The starting design was an antibody Fv directed at a proteinase inhibitor from rosids.

Starting design: VH: EVQLVQSGAEVKKPGASVKVSCKASGYNIIDHGTHWVRQAPGQGLEWIGGIFLIVDLTKYRQKFQGRVTMTADTSTSTVYMELSSLRSEDTAVYYCARASSSDPYVLEGLYFDVWGQGTLVTVSS VL: DVQVTQSPSSLSASVGDRVTITCRSSQSISHVLLWKYISWYLHKPGKAPQLLIYEASNRFSGVPDRFSGSGSGTDFTLTISSLQPEDFATYYCMQKRNQRATFGQGTKVEIK

Target: MHYHKKSDTAGEGMKSSWPELVGKRGEEAKDIIDRENTKVKAEIISEDAIVLAVVVCERVYVRVNDCGIVTQTPFVG

Binder residues carry the prefix H: (heavy chain) or L: (light chain), and target residues have none. Numbering runs sequentially along each chain. All structures and binding outcomes here are predictions, with no affinity measurements behind them.

CDR-H3 lay along a target loop, with backbone hydrogen bonds joining H:Y105 to L52 and H:L107 to I50. Nearby, H:D103 hydrogen-bonded to Y61, and H:V55 of CDR-H2 rested on I50. In CDR-L1, L:V32 met the helix residue E27, while L:L33 sat against the strand residues I44, I45, S46 and V64. From CDR-L3, L:R97 formed a salt bridge with D66.

## Mutant 1: L:H31P, L:Y37N and L:N98Q

In CDR-L1, L:H31 had no stable target contact and L:Y37 grazed S46, while L:N98 of CDR-L3 brushed S46 and D48. With all three replaced, computed binding went up, making this the running best.

Neither L:P31 nor L:N37 engaged the target, L:Q98 only skimmed D48, and L:L33 lost touch with I44. These contacts do not explain the gain, although proline may have stiffened its loop.

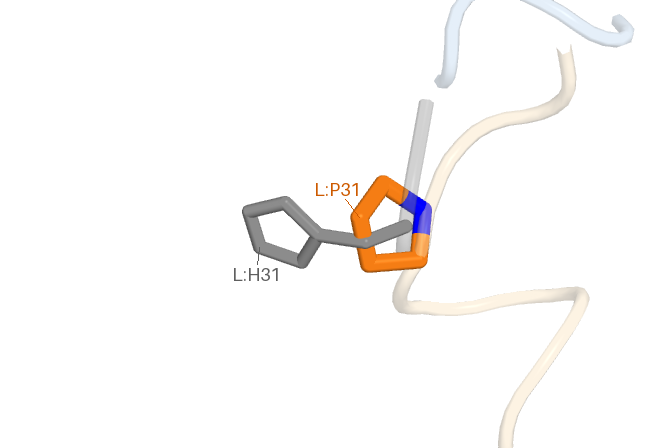
L:H31P, with no target residue near enough to draw; close-ups show old side chains in gray, new ones in orange and target residues in blue. Here and below, any dashes link polar atoms that lie close in one sampled model; a bond that most other predictions lack is treated as absent in the text.

## Mutant 2: H:D103F, H:E108V and L:K36R

H:D103 hydrogen-bonded to Y61, H:E108 lay against A49 and I50 and bonded to the I50 backbone, and L:K36 formed a salt bridge with E43. The combined mutations were predicted to be damaging and were dropped.

H:F103 leaned on E43, H:V108 touched only I50, and L:R36 kept the salt bridge while bonding to the I44 backbone. The loss of side-chain hydrogen bonds from CDR-H3 is a plausible cause, but no single mutation can be blamed.

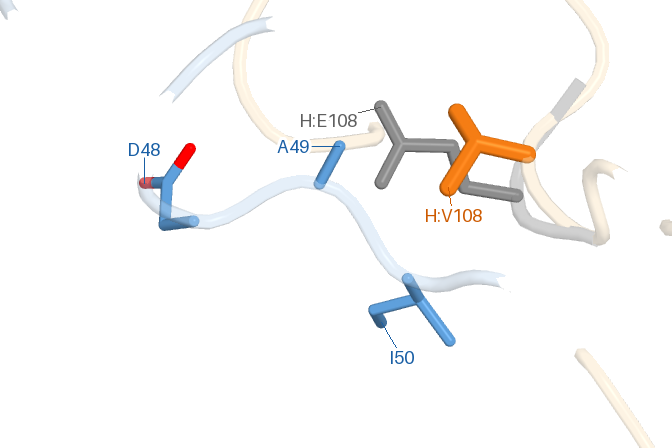
H:E108V beside target residues D48, A49 and I50.

## Mutant 3: L:K96E

This mutation reversed the charge of a CDR-L3 lysine that had no lasting target contact. Computed binding fell sharply, and the running best stood.

The mutant could not be placed reliably on the target, so no contacts were available to explain the drop.

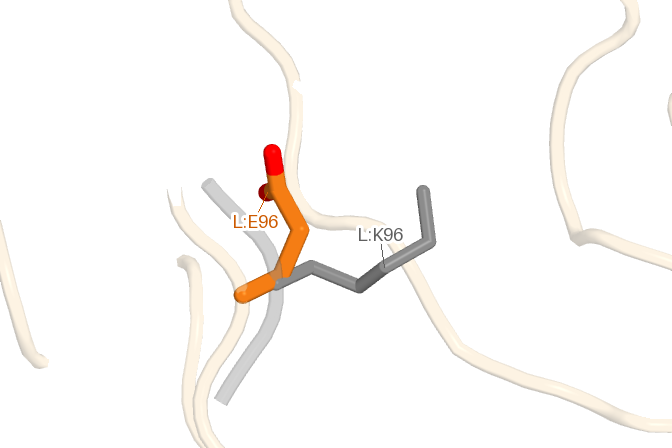
L:K96E overlaid on the earlier design's pose, with no target residue near enough to draw.

## Mutant 4: L:S28H

Histidine replaced a CDR-L1 serine in glancing contact with D66. The change was predicted to be tolerated, but brought no clear gain and was not kept.

The histidine likewise only brushed D66, suggesting a peripheral position with room to spare.

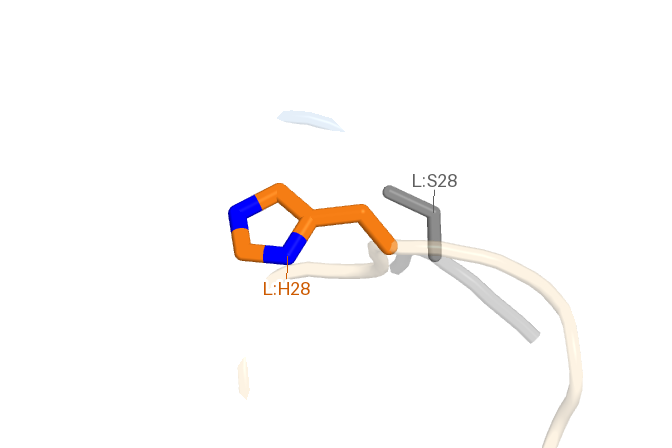
L:S28H, with no target residue within drawing range.

## Mutant 5: L:I29Y, L:S30F and L:K36R

Within CDR-L1, L:I29 rested on D66, L:S30 shared a backbone hydrogen bond with it, and L:K36 paired with E43. The mutant underperformed badly in silico and was discarded.

Both aromatic residues settled on C67 instead of D66, and L:R36 bonded to the I44 backbone instead of pairing with E43. L:V32 left E27 and I44, and H:E108 lost its bond to I50. Adjacent bulky rings may have displaced the loop, though their effects were not isolated.

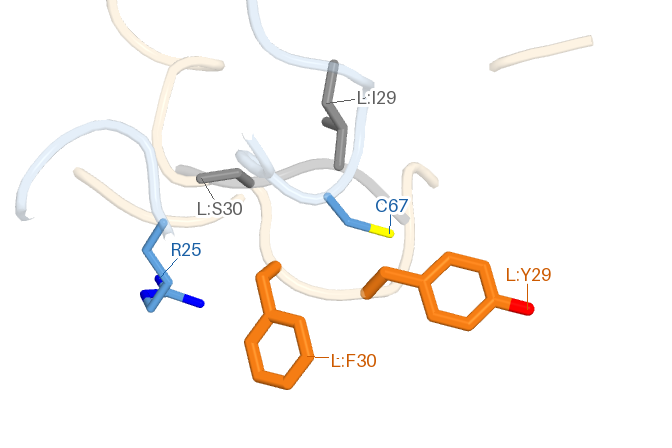
L:S30F and L:I29Y with target residues R25 and C67, the old binder overlaid on the new pose.

## Mutant 6: L:L33I

The leucine lying against I45, S46 and V64 was exchanged for its isomer. Computed binding hardly moved, and leucine was retained.

Isoleucine covered the same residues, although the salt bridge between L:K36 and E43 disappeared. This patch appeared to accept either branching pattern in an aliphatic side chain.

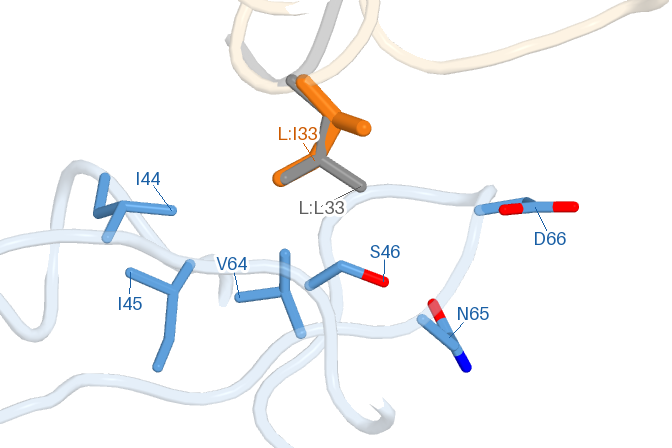
L:L33I among target residues I44, I45, S46, V64, N65 and D66.

## Mutant 7: L:S30H

Histidine took the place of the serine whose backbone bonded to D66. In silico, the mutant was about level with the running best, which stayed unchanged.

The bond survived, as main-chain bonds often do when a side chain changes. Added packing on C67 and G68 apparently offered little net benefit.

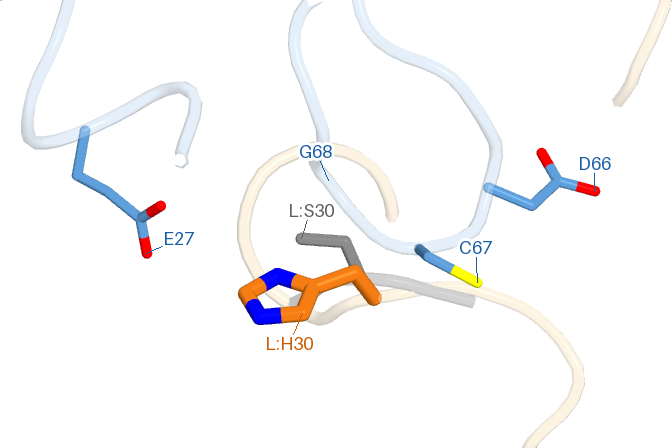
L:S30H with target residues E27, D66, C67 and G68.

## Mutant 8: L:Q99L

A CDR-L3 glutamine resting on I50 became leucine. The mutation was predicted to be neutral and was not carried forward.

Leucine also lay against I50, but H:E108 lost both its packing and its hydrogen bond there. Any benefit from a more hydrophobic partner may have been offset by those losses.

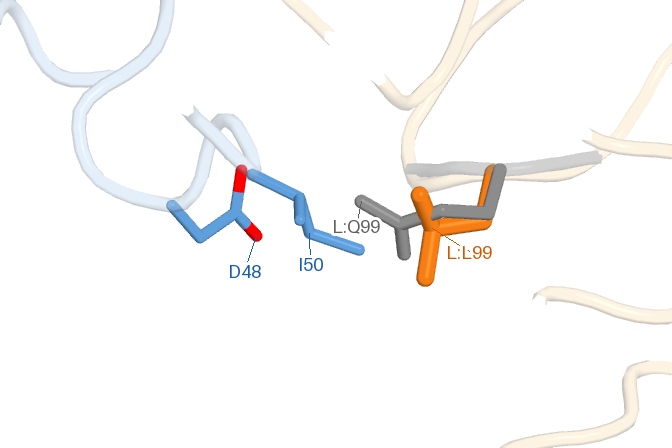
L:Q99L next to target residues D48 and I50.

## Mutant 9: L:R97H

Here histidine replaced the arginine that formed a salt bridge with D66. Computed binding went down, so arginine stayed.

Histidine made only a hydrogen bond to D66, and H:E108 lost its bond to I50. Being shorter and mostly uncharged, histidine was probably a poorer partner for the carboxylate.

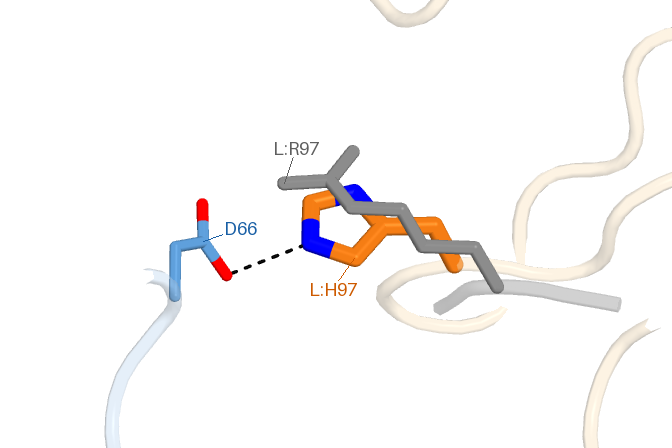
L:R97H and target residue D66.

## Mutant 10: H:Y105D

Besides its backbone bond to L52, this CDR-H3 tyrosine covered L52, V54 and V56. Aspartate left computed binding essentially unchanged and was not adopted.

It kept the bond and the packing at L52, gave up V54 and V56, and formed a salt bridge with R59. Charge pairing seems to have compensated for the lost hydrophobic contact.

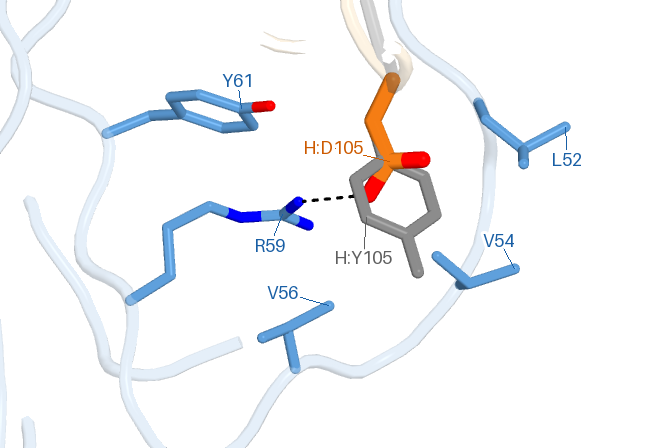
H:Y105D with target residues L52, V54, V56, R59 and Y61.

## Mutant 11: L:N37Y

This mutation restored the starting tyrosine in place of an asparagine with no stable target contact. The mutant outperformed the running best in silico and replaced it.

L:Y37 merely grazed S46, but the interface shifted: L:Q98 hydrogen-bonded to D48, and H:L107 packed against I50 as H:E108 and L:Q99 left it. The tyrosine probably acted indirectly. The gain in mutant 1 therefore likely came from L:H31P, L:N98Q or both.

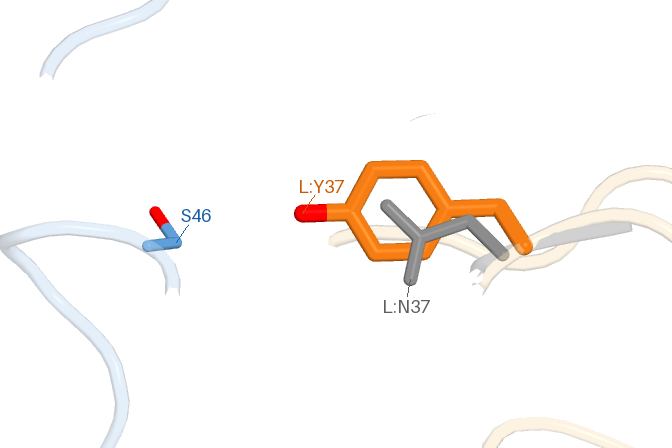
L:N37Y near target residue S46.

## Mutant 12: L:S30N

In the new running best, L:S30 touched C67 as well as bonding to the D66 backbone. Asparagine was predicted to be damaging and was set aside.

The backbone bond persisted, but the residue met G68 instead of C67, and L:L33 lost contact with S46. A small loop shift may be responsible. Size alone is an unlikely cause, since the larger histidine had been tolerated earlier.

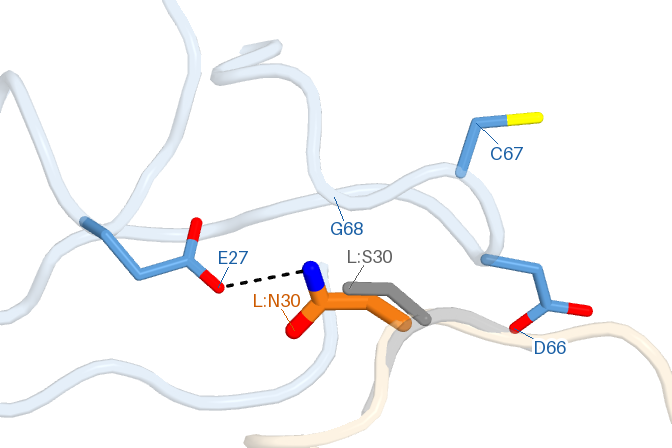
L:S30N with target residues E27, D66, C67 and G68.

## Mutant 13: L:R97Y

The arginine paired with D66 was changed to tyrosine. This mutant underperformed in silico, leaving the running best in place.

Tyrosine lay against D66 and hydrogen-bonded to it. H:E108 and L:Q99 returned to I50, while L:Q98 lost its bond to D48. As with histidine, a neutral hydrogen bond apparently could not replace the salt bridge.

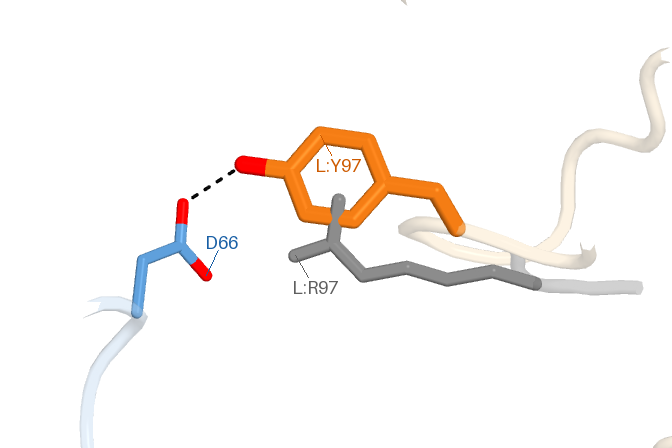
L:R97Y and target residue D66.

## Mutant 14: L:K96E

L:K96 still had no lasting target contact when its charge was reversed again, now alongside L:Y37. The mutation was predicted to be advantageous and joined the running best.

The glutamate made no stable contact either, but heavy-chain packing grew: H:I54 met L52, H:D103 met E43, and H:V106 met Y61. This suggests an indirect effect on loop positioning. Mutant 3 differed from this one only in having L:N37, so a single background residue reversed the mutation's predicted effect.

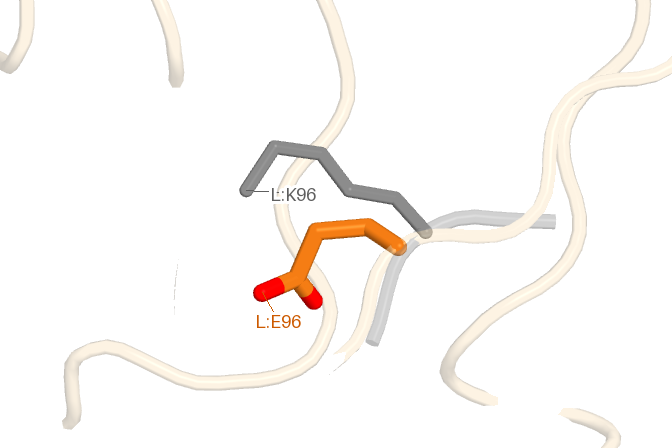
L:K96E, with no target residue close enough to show.

## Mutant 15: H:D103N

H:D103 hydrogen-bonded to Y61 and pressed against the similarly charged E43. With its neutral amide counterpart in place, computed binding dropped steeply, and the mutation was rejected.

No dependable bound structure emerged, leaving the cause uncertain. Removing the charge might have eased repulsion, but the carboxylate may have mattered more for bonding to Y61 or shaping CDR-H3.

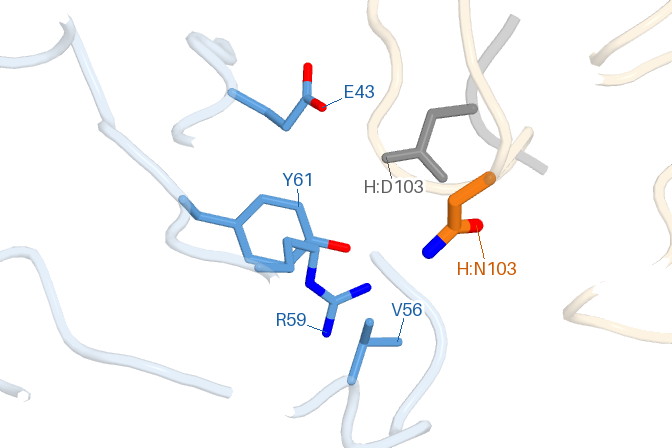
H:D103N with target residues E43, V56, R59 and Y61.

## Mutant 16: L:I29N

Polar asparagine replaced a CDR-L1 isoleucine that now only skimmed D66. The change was predicted to be severely damaging and was not retained.

The mutant's position on the target was too uncertain to interpret. Isoleucine may support the loop from within, a role also consistent with mutant 5, which put tyrosine here.

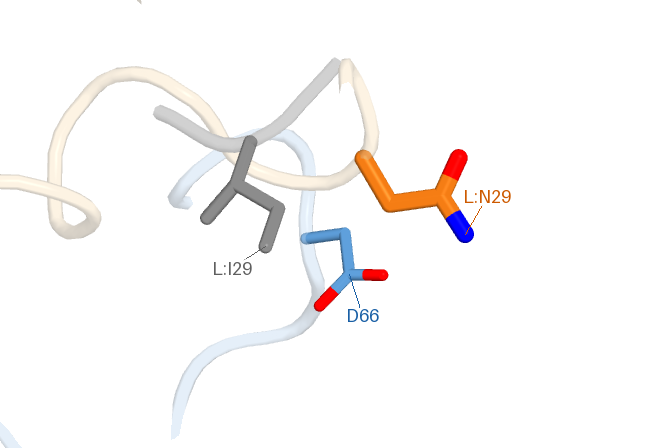
L:I29N overlaid on the earlier design's pose, with target residue D66.

## The best design and what the target favors

Mutant 14 ranked highest, with computed binding far above that of the start and an interface modelled with moderate confidence. It differed from the start by L:H31P, L:K96E and L:N98Q.

Final design: VH: EVQLVQSGAEVKKPGASVKVSCKASGYNIIDHGTHWVRQAPGQGLEWIGGIFLIVDLTKYRQKFQGRVTMTADTSTSTVYMELSSLRSEDTAVYYCARASSSDPYVLEGLYFDVWGQGTLVTVSS VL: DVQVTQSPSSLSASVGDRVTITCRSSQSISPVLLWKYISWYLHKPGKAPQLLIYEASNRFSGVPDRFSGSGSGTDFTLTISSLQPEDFATYYCMQERQQRATFGQGTKVEIK

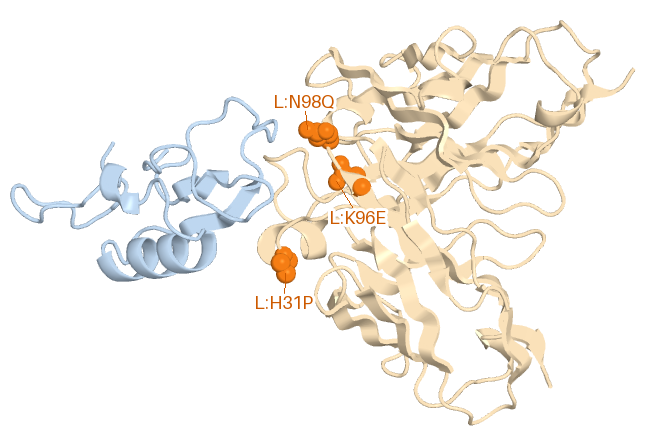
The final complex, with the target in pale blue, the binder in pale orange and side chains that differ from the start as orange spheres.

The predictions favor a binder that pairs its backbone with the target's loops: H:Y105 with L52, H:L107 with I50, and L:S30 with D66. Tyrosine or aspartate can serve at H:105, and serine or histidine at L:30. Hydrophobic side chains surround these anchors, with H:I54, H:V106 and H:L107 covering I50 to L52, L:V32 meeting I44, and leucine or isoleucine at L:33 facing I45 and V64.

The preferred polar partners are arginine at L:97 for D66 and aspartate at H:103 for Y61, accompanied by hydrogen bonds from H:E108 to S46, L:K36 to the I44 backbone and L:Q98 to D48. Behind the contacts, the predictions favor isoleucine at L:29 and glutamate at L:96 together with tyrosine at L:37. They argue against neutralizing L:97 or H:103, placing asparagine at L:29 or L:30, combining L:E96 with L:N37 and, less certainly, putting aromatic rings at both L:29 and L:30.